A Walk Through Substitutions in a Nanobody Against a Phage Tail Assembly Chaperone

The target is phage tail assembly chaperone G from Bacillaceae, possibly one domain of it, and the binder is a nanobody.

Target sequence: MKIVFKNVEQVDGEIKVNEKVFTIPHANAKHYRQLLKFDETIDYSNMGVEEHDELVGFVCDVFQNQFTIDEFYEGIPAHETVGTLINVFAFVRTGKTPEQLMADQEEEKEKNA

Starting nanobody, with residues numbered sequentially along the chain: QVQLVESGGGLVQPGGRLRLSCAASGFKDPFVLMQWYRQSPGTERELVAAIFGKRDIIDYGDSVKGRFTISRDNAKTTVYLEMNSLKPEDTATYYCSALTFRDPYWGRGTQVTVSS

The two are predicted to dock like this:
Amino acid sequence: MKIVFKNVEQVDGEIKVNEKVFTIPHANAKHYRQLLKFDETIDYSNMGVEEHDELVGFVCDVFQNQFTIDEFYEGIPAHETVGTLINVFAFVRTGKTPEQLMADQEEEKEKNA
Amino acid sequence: QVQLVESGGGLVQPGGRLRLSCAASGFKDPFVLMQWYRQSPGTERELVAAIFGKRDIIDYGDSVKGRFTISRDNAKTTVYLEMNSLKPEDTATYYCSALTFRDPYWGRGTQVTVSS
């Protein structure tokens, strides 16, 4: 599982994007347990700042604290934030990346066609 | 059976407009995050627009901001992408996704081609 930070810099009056890649081979059972607690306590369809911060903190823990909450918010484009959290949740639940889940979905559709 | 069906793609001249639709069926949970993203051959996916949660919080990719509008019908089963001032650079396959913290789903895509 990987996350890519796209930090924006200004160099000689031009906007430049720097990418940083973070990886984790798997999540631990403690992360799965914490995810189950979120399922009981968080209304995912109506999250405020405190809920977002809590989920980002969970992502930091899954990635062995290779980045902080602030670094996550600085590195992830705004429109990718919730999708990034969802992808990490799916990885903790299934052990599969988004690409693997999409491939599984395509295979299932072909079997049912 | 969960399905996402995109429609509304086609061939259009530069400066033109298109409206994409994404119809969702078979979902048991309300959608948390609906997105449009696009991909051209040999490139990575680019997030175009997103609409999130009960409050319909909206965000756009920098390359489309001010030109594209995402919206959702009152029943929240169909998501639209209104594309204005289209450029050749907007040529791609456009995909809809319906992502929840429990179950993500992706559509098969609809082609948009912008050429003179």

No laboratory measurements went into what follows: the structures and the effects on binding are all computational predictions.

The first step made four substitutions, K54Y and R55H in CDR2 and T100I and F101W in CDR3. In the starting design, K54 shared a backbone-to-backbone hydrogen bond with the target's S45 and rested against it, while R55 and T100 had only light contact with N46 and I86. F101 was far more engaged. Its ring sat among Y44, M47, L55, V82, L85, I86 and F89 of the target, and its backbone bonded to R93. The predicted effect was strongly negative, so the starting design remained the current lead. The model could not place the variant on the target with any confidence, so there are no new contacts to read, and four simultaneous changes leave no way to tell which one mattered.

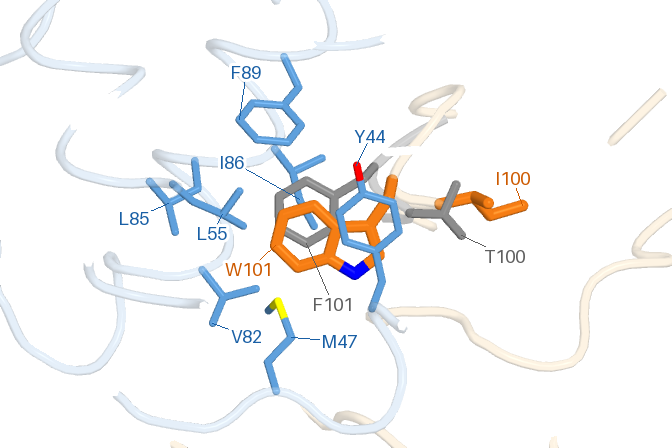
F101W and T100I, with the old side chains in gray, the new ones in orange and target residues including Y44, M47, L55, I86 and F89 in blue. Each close-up shows one of several predicted models, with close polar atoms joined by dashes; some don't hold up in repeat predictions, and the text doesn't count them.

The next step combined F52E in CDR2 with P104Q in CDR3. F52 had packed against the target's M47 and V82, and P104 had only brushed L101 and Q105. By the score, the new design was superior, and it became the current lead, carrying E52 and Q104 forward. E52 still lay against V82 but no longer against M47. Q104 now packed on I86, and its backbone formed a hydrogen bond to Q105. Those added contacts at position 104 may account for some of the gain, though the two substitutions were not tested apart.

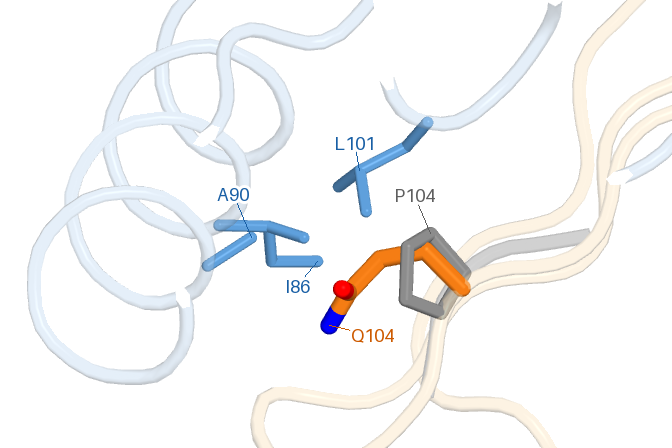
P104Q, drawn with target residues I86, A90 and L101.

Four substitutions followed on that lead: L33V in CDR1, A50P and E52Q in CDR2, and F101I in CDR3. L33 packed on the target's V82 and I86, E52 on V82, and A50 had no lasting contact. F101 kept its broad hydrophobic surroundings and its backbone bond to R93. The modelled interaction became much weaker, and the lead was unchanged. Again no trustworthy docked arrangement emerged. Isoleucine is smaller than phenylalanine and has no aromatic ring, so it may have filled the space around F101 poorly, but the other three changes could also be to blame.

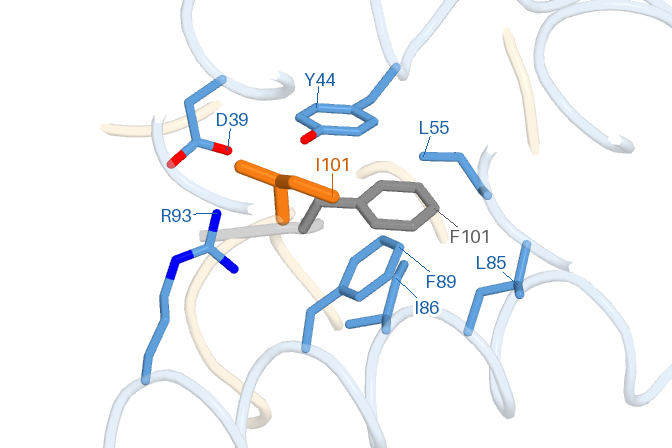
F101I, drawn with target residues D39, Y44, L55, L85, I86, F89 and R93.

The fourth step changed K54L and D59L in CDR2 together with T100I and Q104Y in CDR3. In the lead, K54 lightly touched the target's S45 and N46, D59 packed on H79, and T100 grazed I86. Q104 lay on I86, with its backbone bonded to Q105. This combination was computed to be highly unfavorable, and it was set aside. The model gave no reliable placement. One possible factor is that D59L replaced a charged, polar side chain beside H79 with a hydrophobic one, but the group result cannot confirm it.

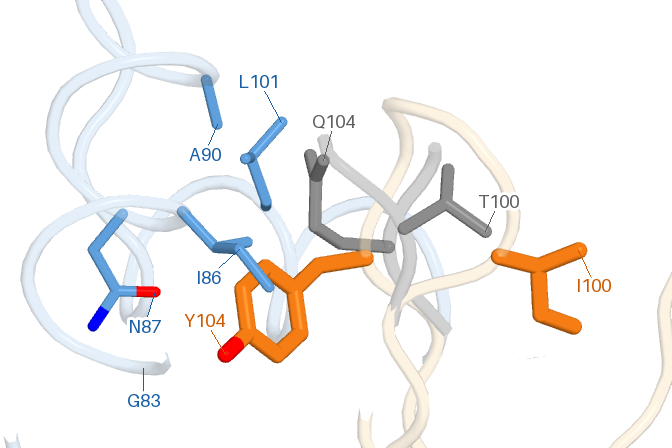
T100I and Q104Y laid onto the earlier design's pose, with target residues G83, I86, N87, A90 and L101.

Next came K28T in CDR1 and L99W in CDR3. K28 had no steady contact with the target, whereas L99 packed on I86. The predicted effect was close to neutral, so the lead stayed in place. W99 reached A90 as well as I86, and the whole binder shifted slightly on the target. P30 picked up S45, V32 picked up V82, and R45 picked up E106. In exchange, L33 and F101 lost V82, and L47 lost H79. The gains and losses may simply have offset one another.

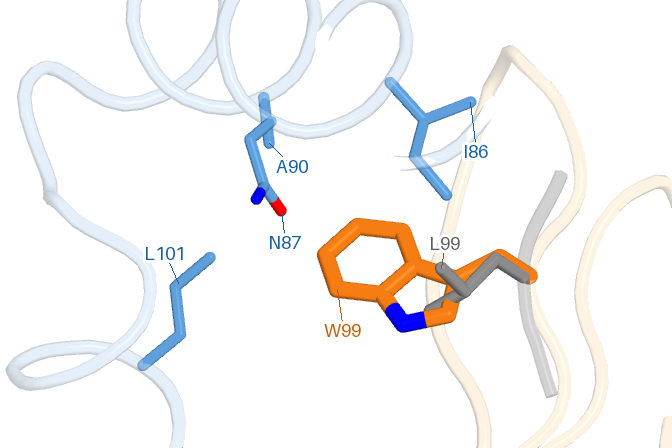
L99W, drawn with target residues I86, N87, A90 and L101.

The sixth step paired E52N in CDR2 with R102T in CDR3. E52 rested on the target's V82. The side chain of R102 made a hydrogen bond to the backbone of D39 and packed on D39 and R93. The variant was far inferior by the score, and the lead did not change. No dependable pose was found. Threonine is much smaller than arginine, so it may have left D39 and R93 poorly covered, although E52N changed at the same time.

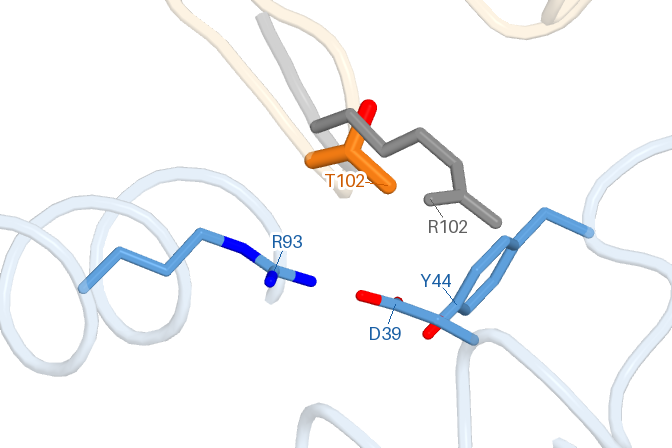
R102T, drawn with target residues D39, Y44 and R93.

Then V32S and L33Y in CDR1 were combined with E52L in CDR2 and R102L in CDR3. V32 touched the target's Y44 and V82 only lightly, while L33 packed on V82 and I86. E52 was on V82, and R102 held D39 and R93 as before. The modelled interaction became much weaker, and this design was not kept. The model could not settle on a binding arrangement. Serine is small and polar, which may suit the hydrophobic surroundings of position 32 less well than valine does, but this is one suspect among four.

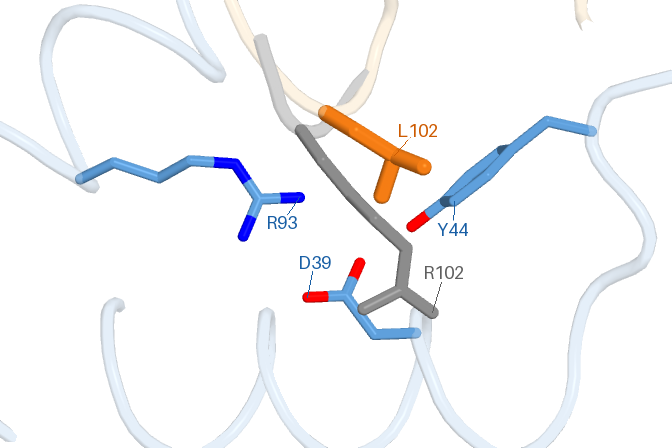
R102L, drawn with target residues D39, Y44 and R93.

The following step tested L33R in CDR1 with F101W in CDR3. L33 packed on the target's V82 and I86, and F101 occupied its usual hydrophobic surroundings with its backbone bonded to R93. The predicted effect was negative, though less severe than a collapse of the interface, and the lead stood. This time the pose could be read. W101 kept every one of F101's contacts, including the backbone bond. The side chain of R33 bonded to the backbone of H79 but gave up V82 and I86, which V32 now covered. I57 gained H79, and L47 lost it. A charged arginine in place of leucine near hydrophobic residues is a plausible cost, yet the tryptophan cannot be cleared on contacts alone.

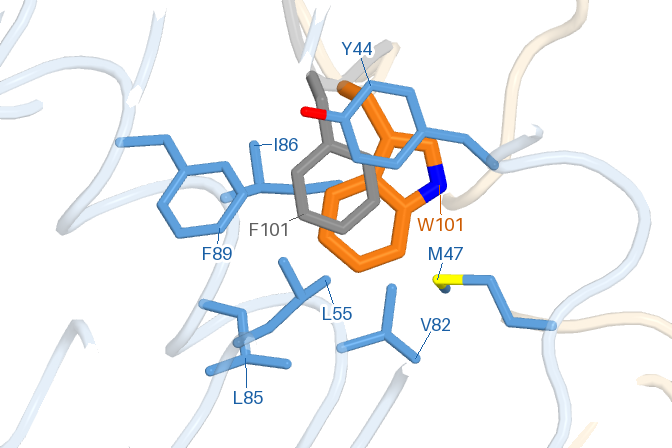
F101W, drawn with target residues Y44, M47, L55, V82, L85, I86 and F89.

Four more substitutions came next: P30A and F31I in CDR1, R55S in CDR2 and R102F in CDR3. P30, F31 and R55 had no steady contact with the target. R102 still bonded through its side chain to the backbone of D39 and packed on D39 and R93. The set was computed to be favorable and became the current lead, carrying forward A30, I31, S55 and F102. A30 now touched S45, and F102 packed on D39, Y44 and R93, without the old hydrogen bond. The pose also moved: V32 gained I86, Q39 bonded to E106 and R45 packed on E106, while L33 let go of V82 and I86 and L47 let go of H79. The aromatic ring of F102 may suit the surface formed by Y44 and R93, but it shares any credit with the other three changes.

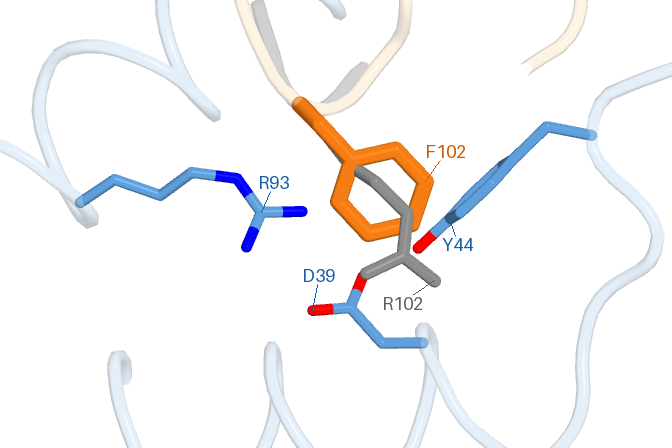
R102F, drawn with target residues D39, Y44 and R93.

On this new lead, V32P and L33N were introduced side by side in CDR1. V32 now packed on the target's V82 and I86, while L33 only skimmed G83. The variant was far inferior by the score, leaving the lead as it was. Its placement on the target was too uncertain to interpret. Asparagine brings polarity to a mostly hydrophobic neighborhood, which may have hurt, but V32P could equally be responsible.

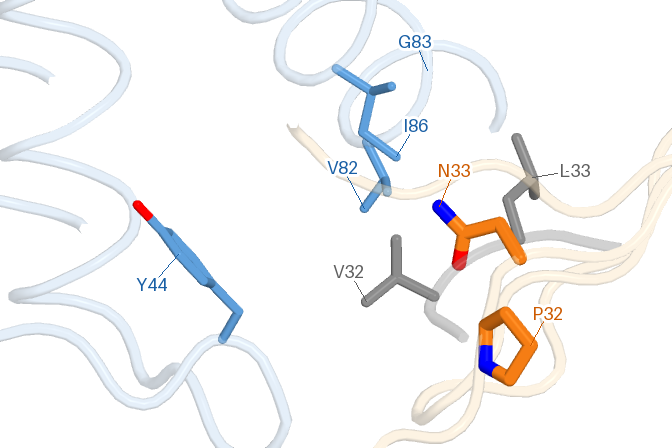
V32P and L33N laid onto the earlier design's pose, with target residues Y44, V82, G83 and I86.

The next step substituted A30K in CDR1, I58T in CDR2, and F101Y and F102L in CDR3. A30 packed on the target's S45, and I58 lightly touched H79. F101 was surrounded by Y44, M47, L55, L85, I86 and F89, with its backbone bonded to R93, and F102 covered D39, Y44 and R93. The predicted effect was strongly negative, and none of the four was retained. Yet the pose was readable, and K30, T58 and Y101 kept the contacts of the residues they replaced. L102 held on to D39 alone. Leucine has no aromatic ring, which may explain the loss of Y44 and R93, though contacts alone do not account for so large a drop.

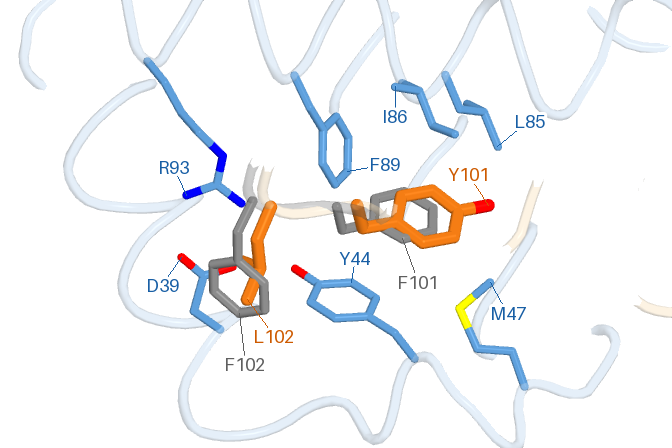
F101Y and F102L, drawn with target residues D39, Y44, M47, L85, I86, F89 and R93.

E52G in CDR2 and L99F in CDR3 were tried together after that. E52 packed on the target's V82 and L99 on I86. The modelled interaction became much weaker, and the lead was retained. No firm pose was available for comparison. Glycine has no side chain to lay against V82, which may be part of the problem, but L99F was not separated from it.

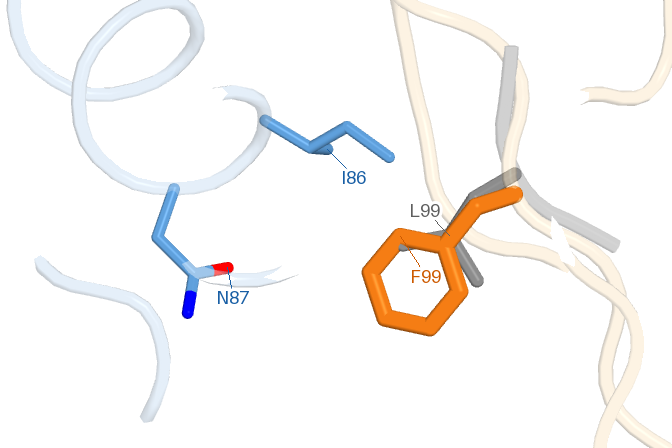
L99F, drawn with target residues I86 and N87.

A gentler pair followed at the same two positions, E52D and L99M, starting from the same contacts with V82 and I86. The result was inferior by the score, by a moderate margin, and the lead held. M99 stayed on I86, but D52 only grazed V82. Elsewhere, I57 gained A78 and R45 lost M102. Aspartate has the same charge as glutamate but is shorter, so reduced reach is a reasonable guess.

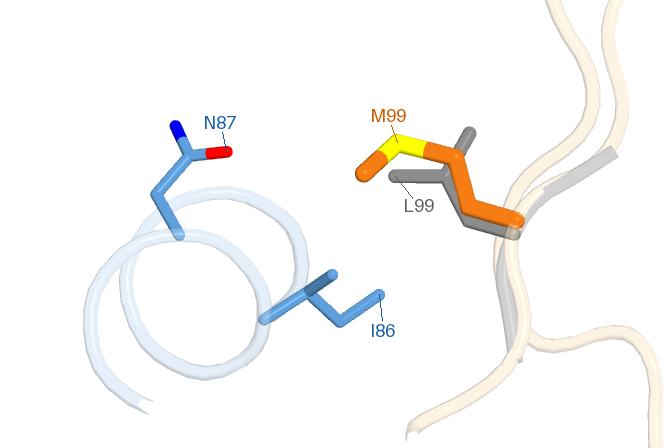
L99M, drawn with target residues I86 and N87.

The next step placed V32S in CDR1, I58L and D59W in CDR2, and F101R in CDR3. V32 packed on the target's V82 and I86, I58 brushed H79, and D59 packed on H79. F101 was still deep in its hydrophobic contacts, with its backbone bonded to R93. The combination was computed to be highly unfavorable, and the lead was unchanged. The model offered no confident arrangement. Arginine would bring a positive charge into hydrophobic surroundings, a likely though unisolated cause.

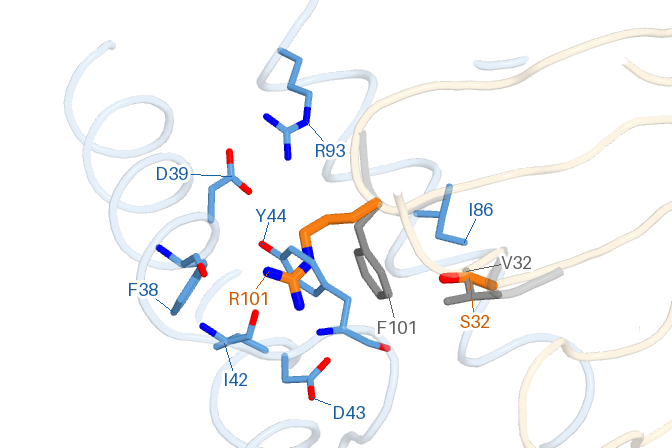
V32S and F101R laid onto the earlier design's pose, with target residues F38, D39, I42, D43, Y44, I86 and R93.

A30N in CDR1 was then joined with E52L in CDR2. A30 rested on the target's S45, and E52 on V82. The predicted effect was strongly negative, and neither substitution was kept. The pose was unreliable. Leucine might have been expected to get along with V82, so the known contacts do not explain this result.

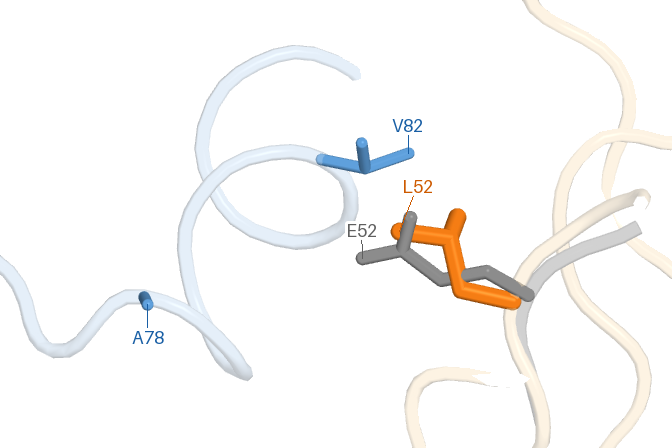
E52L laid onto the earlier design's pose, with target residues A78 and V82.

I58T in CDR2 and L99W in CDR3, each tried earlier in other company, were now combined. I58 lightly touched the target's H79, and L99 packed on I86. The modelled interaction became stronger, and this design took over as the current lead with T58 and W99. T58 kept the light touch on H79, while W99 covered both I86 and A90. L33 regained I86, but V32 lost it, R45 lost its salt bridge with E106, and F101 lost L85. The larger tryptophan may help by covering more hydrophobic surface, although L99W had been roughly neutral beside K28T on an earlier lead.

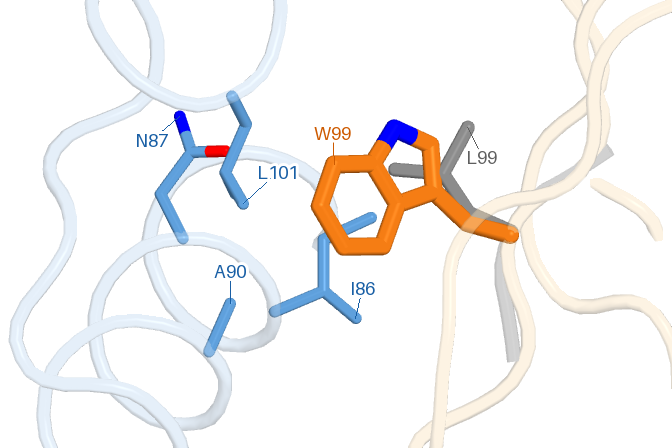
L99W, drawn with target residues I86, N87, A90 and L101.

Another step tried T58N in CDR2 with F102W in CDR3. T58 grazed the target's H79, and F102 packed on D39, Y44 and R93. The variant was far inferior by the score, so the lead stayed. N58 kept its light touch. W102 packed on L35, D39 and R93, formed a hydrogen bond with D39 and made a backbone bond to R93, and D103 gained a salt bridge with R93. However, W102 lost Y44, and F101 lost its own backbone bond to R93. The bulkier tryptophan may have disturbed its neighbor, a reminder that a longer contact list need not mean stronger predicted binding.

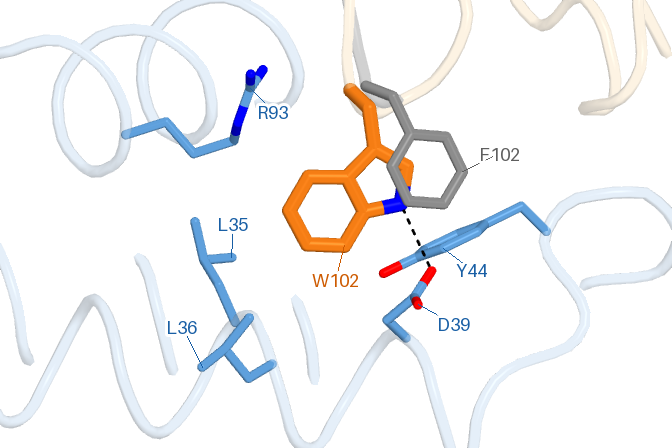
F102W, drawn with target residues L35, L36, D39, Y44 and R93.

The overall best design was therefore the lead that carried T58 and W99. It was predicted to be far better than the starting nanobody, from which it differs by P30A, F31I, F52E, R55S, I58T, L99W, R102F and P104Q.

Best design: QVQLVESGGGLVQPGGRLRLSCAASGFKDAIVLMQWYRQSPGTERELVAAIEGKSDITDYGDSVKGRFTISRDNAKTTVYLEMNSLKPEDTATYYCSAWTFFDQYWGRGTQVTVSS

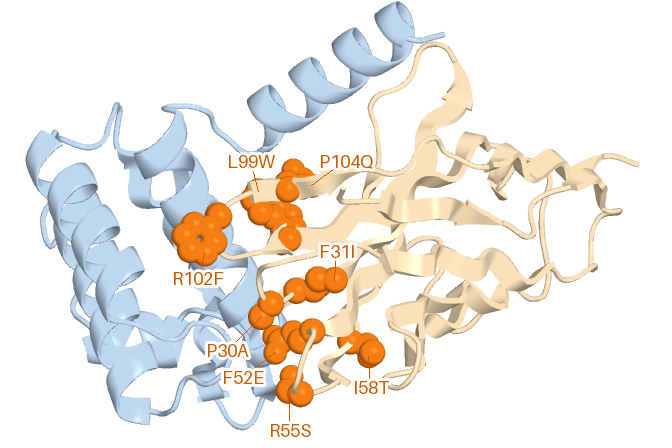
The whole complex, with the target in pale blue, the binder in pale orange and the side chains that differ from the start as orange spheres.

What does this target want from a binder? The predictions favor a hydrophobic, aromatic center. F101 carries the broadest contact, among the target's Y44, M47, L55, I86 and F89, and its backbone holds R93. Tryptophan, isoleucine, tyrosine and arginine all appeared there only in designs that scored worse, so phenylalanine is the choice to keep, even though other changes always came along.

Beside it, position 102 favors phenylalanine, packed on D39, Y44 and R93. Arginine was workable there, while threonine, leucine and tryptophan appeared only in unfavorable combinations. Position 99 favors a large hydrophobic side chain over I86 and A90. Tryptophan belongs to the best design, but its benefit was never isolated.

In CDR1, V32 and L33 cover V82 and I86, and the predictions favor keeping both hydrophobic. Serine or proline at 32, and arginine or asparagine at 33, are best avoided, and valine and tyrosine at 33 did no better in their combinations. A small alanine at position 30 sits well against S45.

In CDR2, glutamate at position 52 is favored against V82. Aspartate, asparagine, glutamine, glycine and leucine all accompanied declines, so neither the charge nor the contact with V82 seems enough on its own. D59 beside H79 is also worth keeping, since leucine and tryptophan there came only with large predicted losses. At the edge, the framework residues Q39 and R45 offer polar contacts to E106, but no substitution tested them.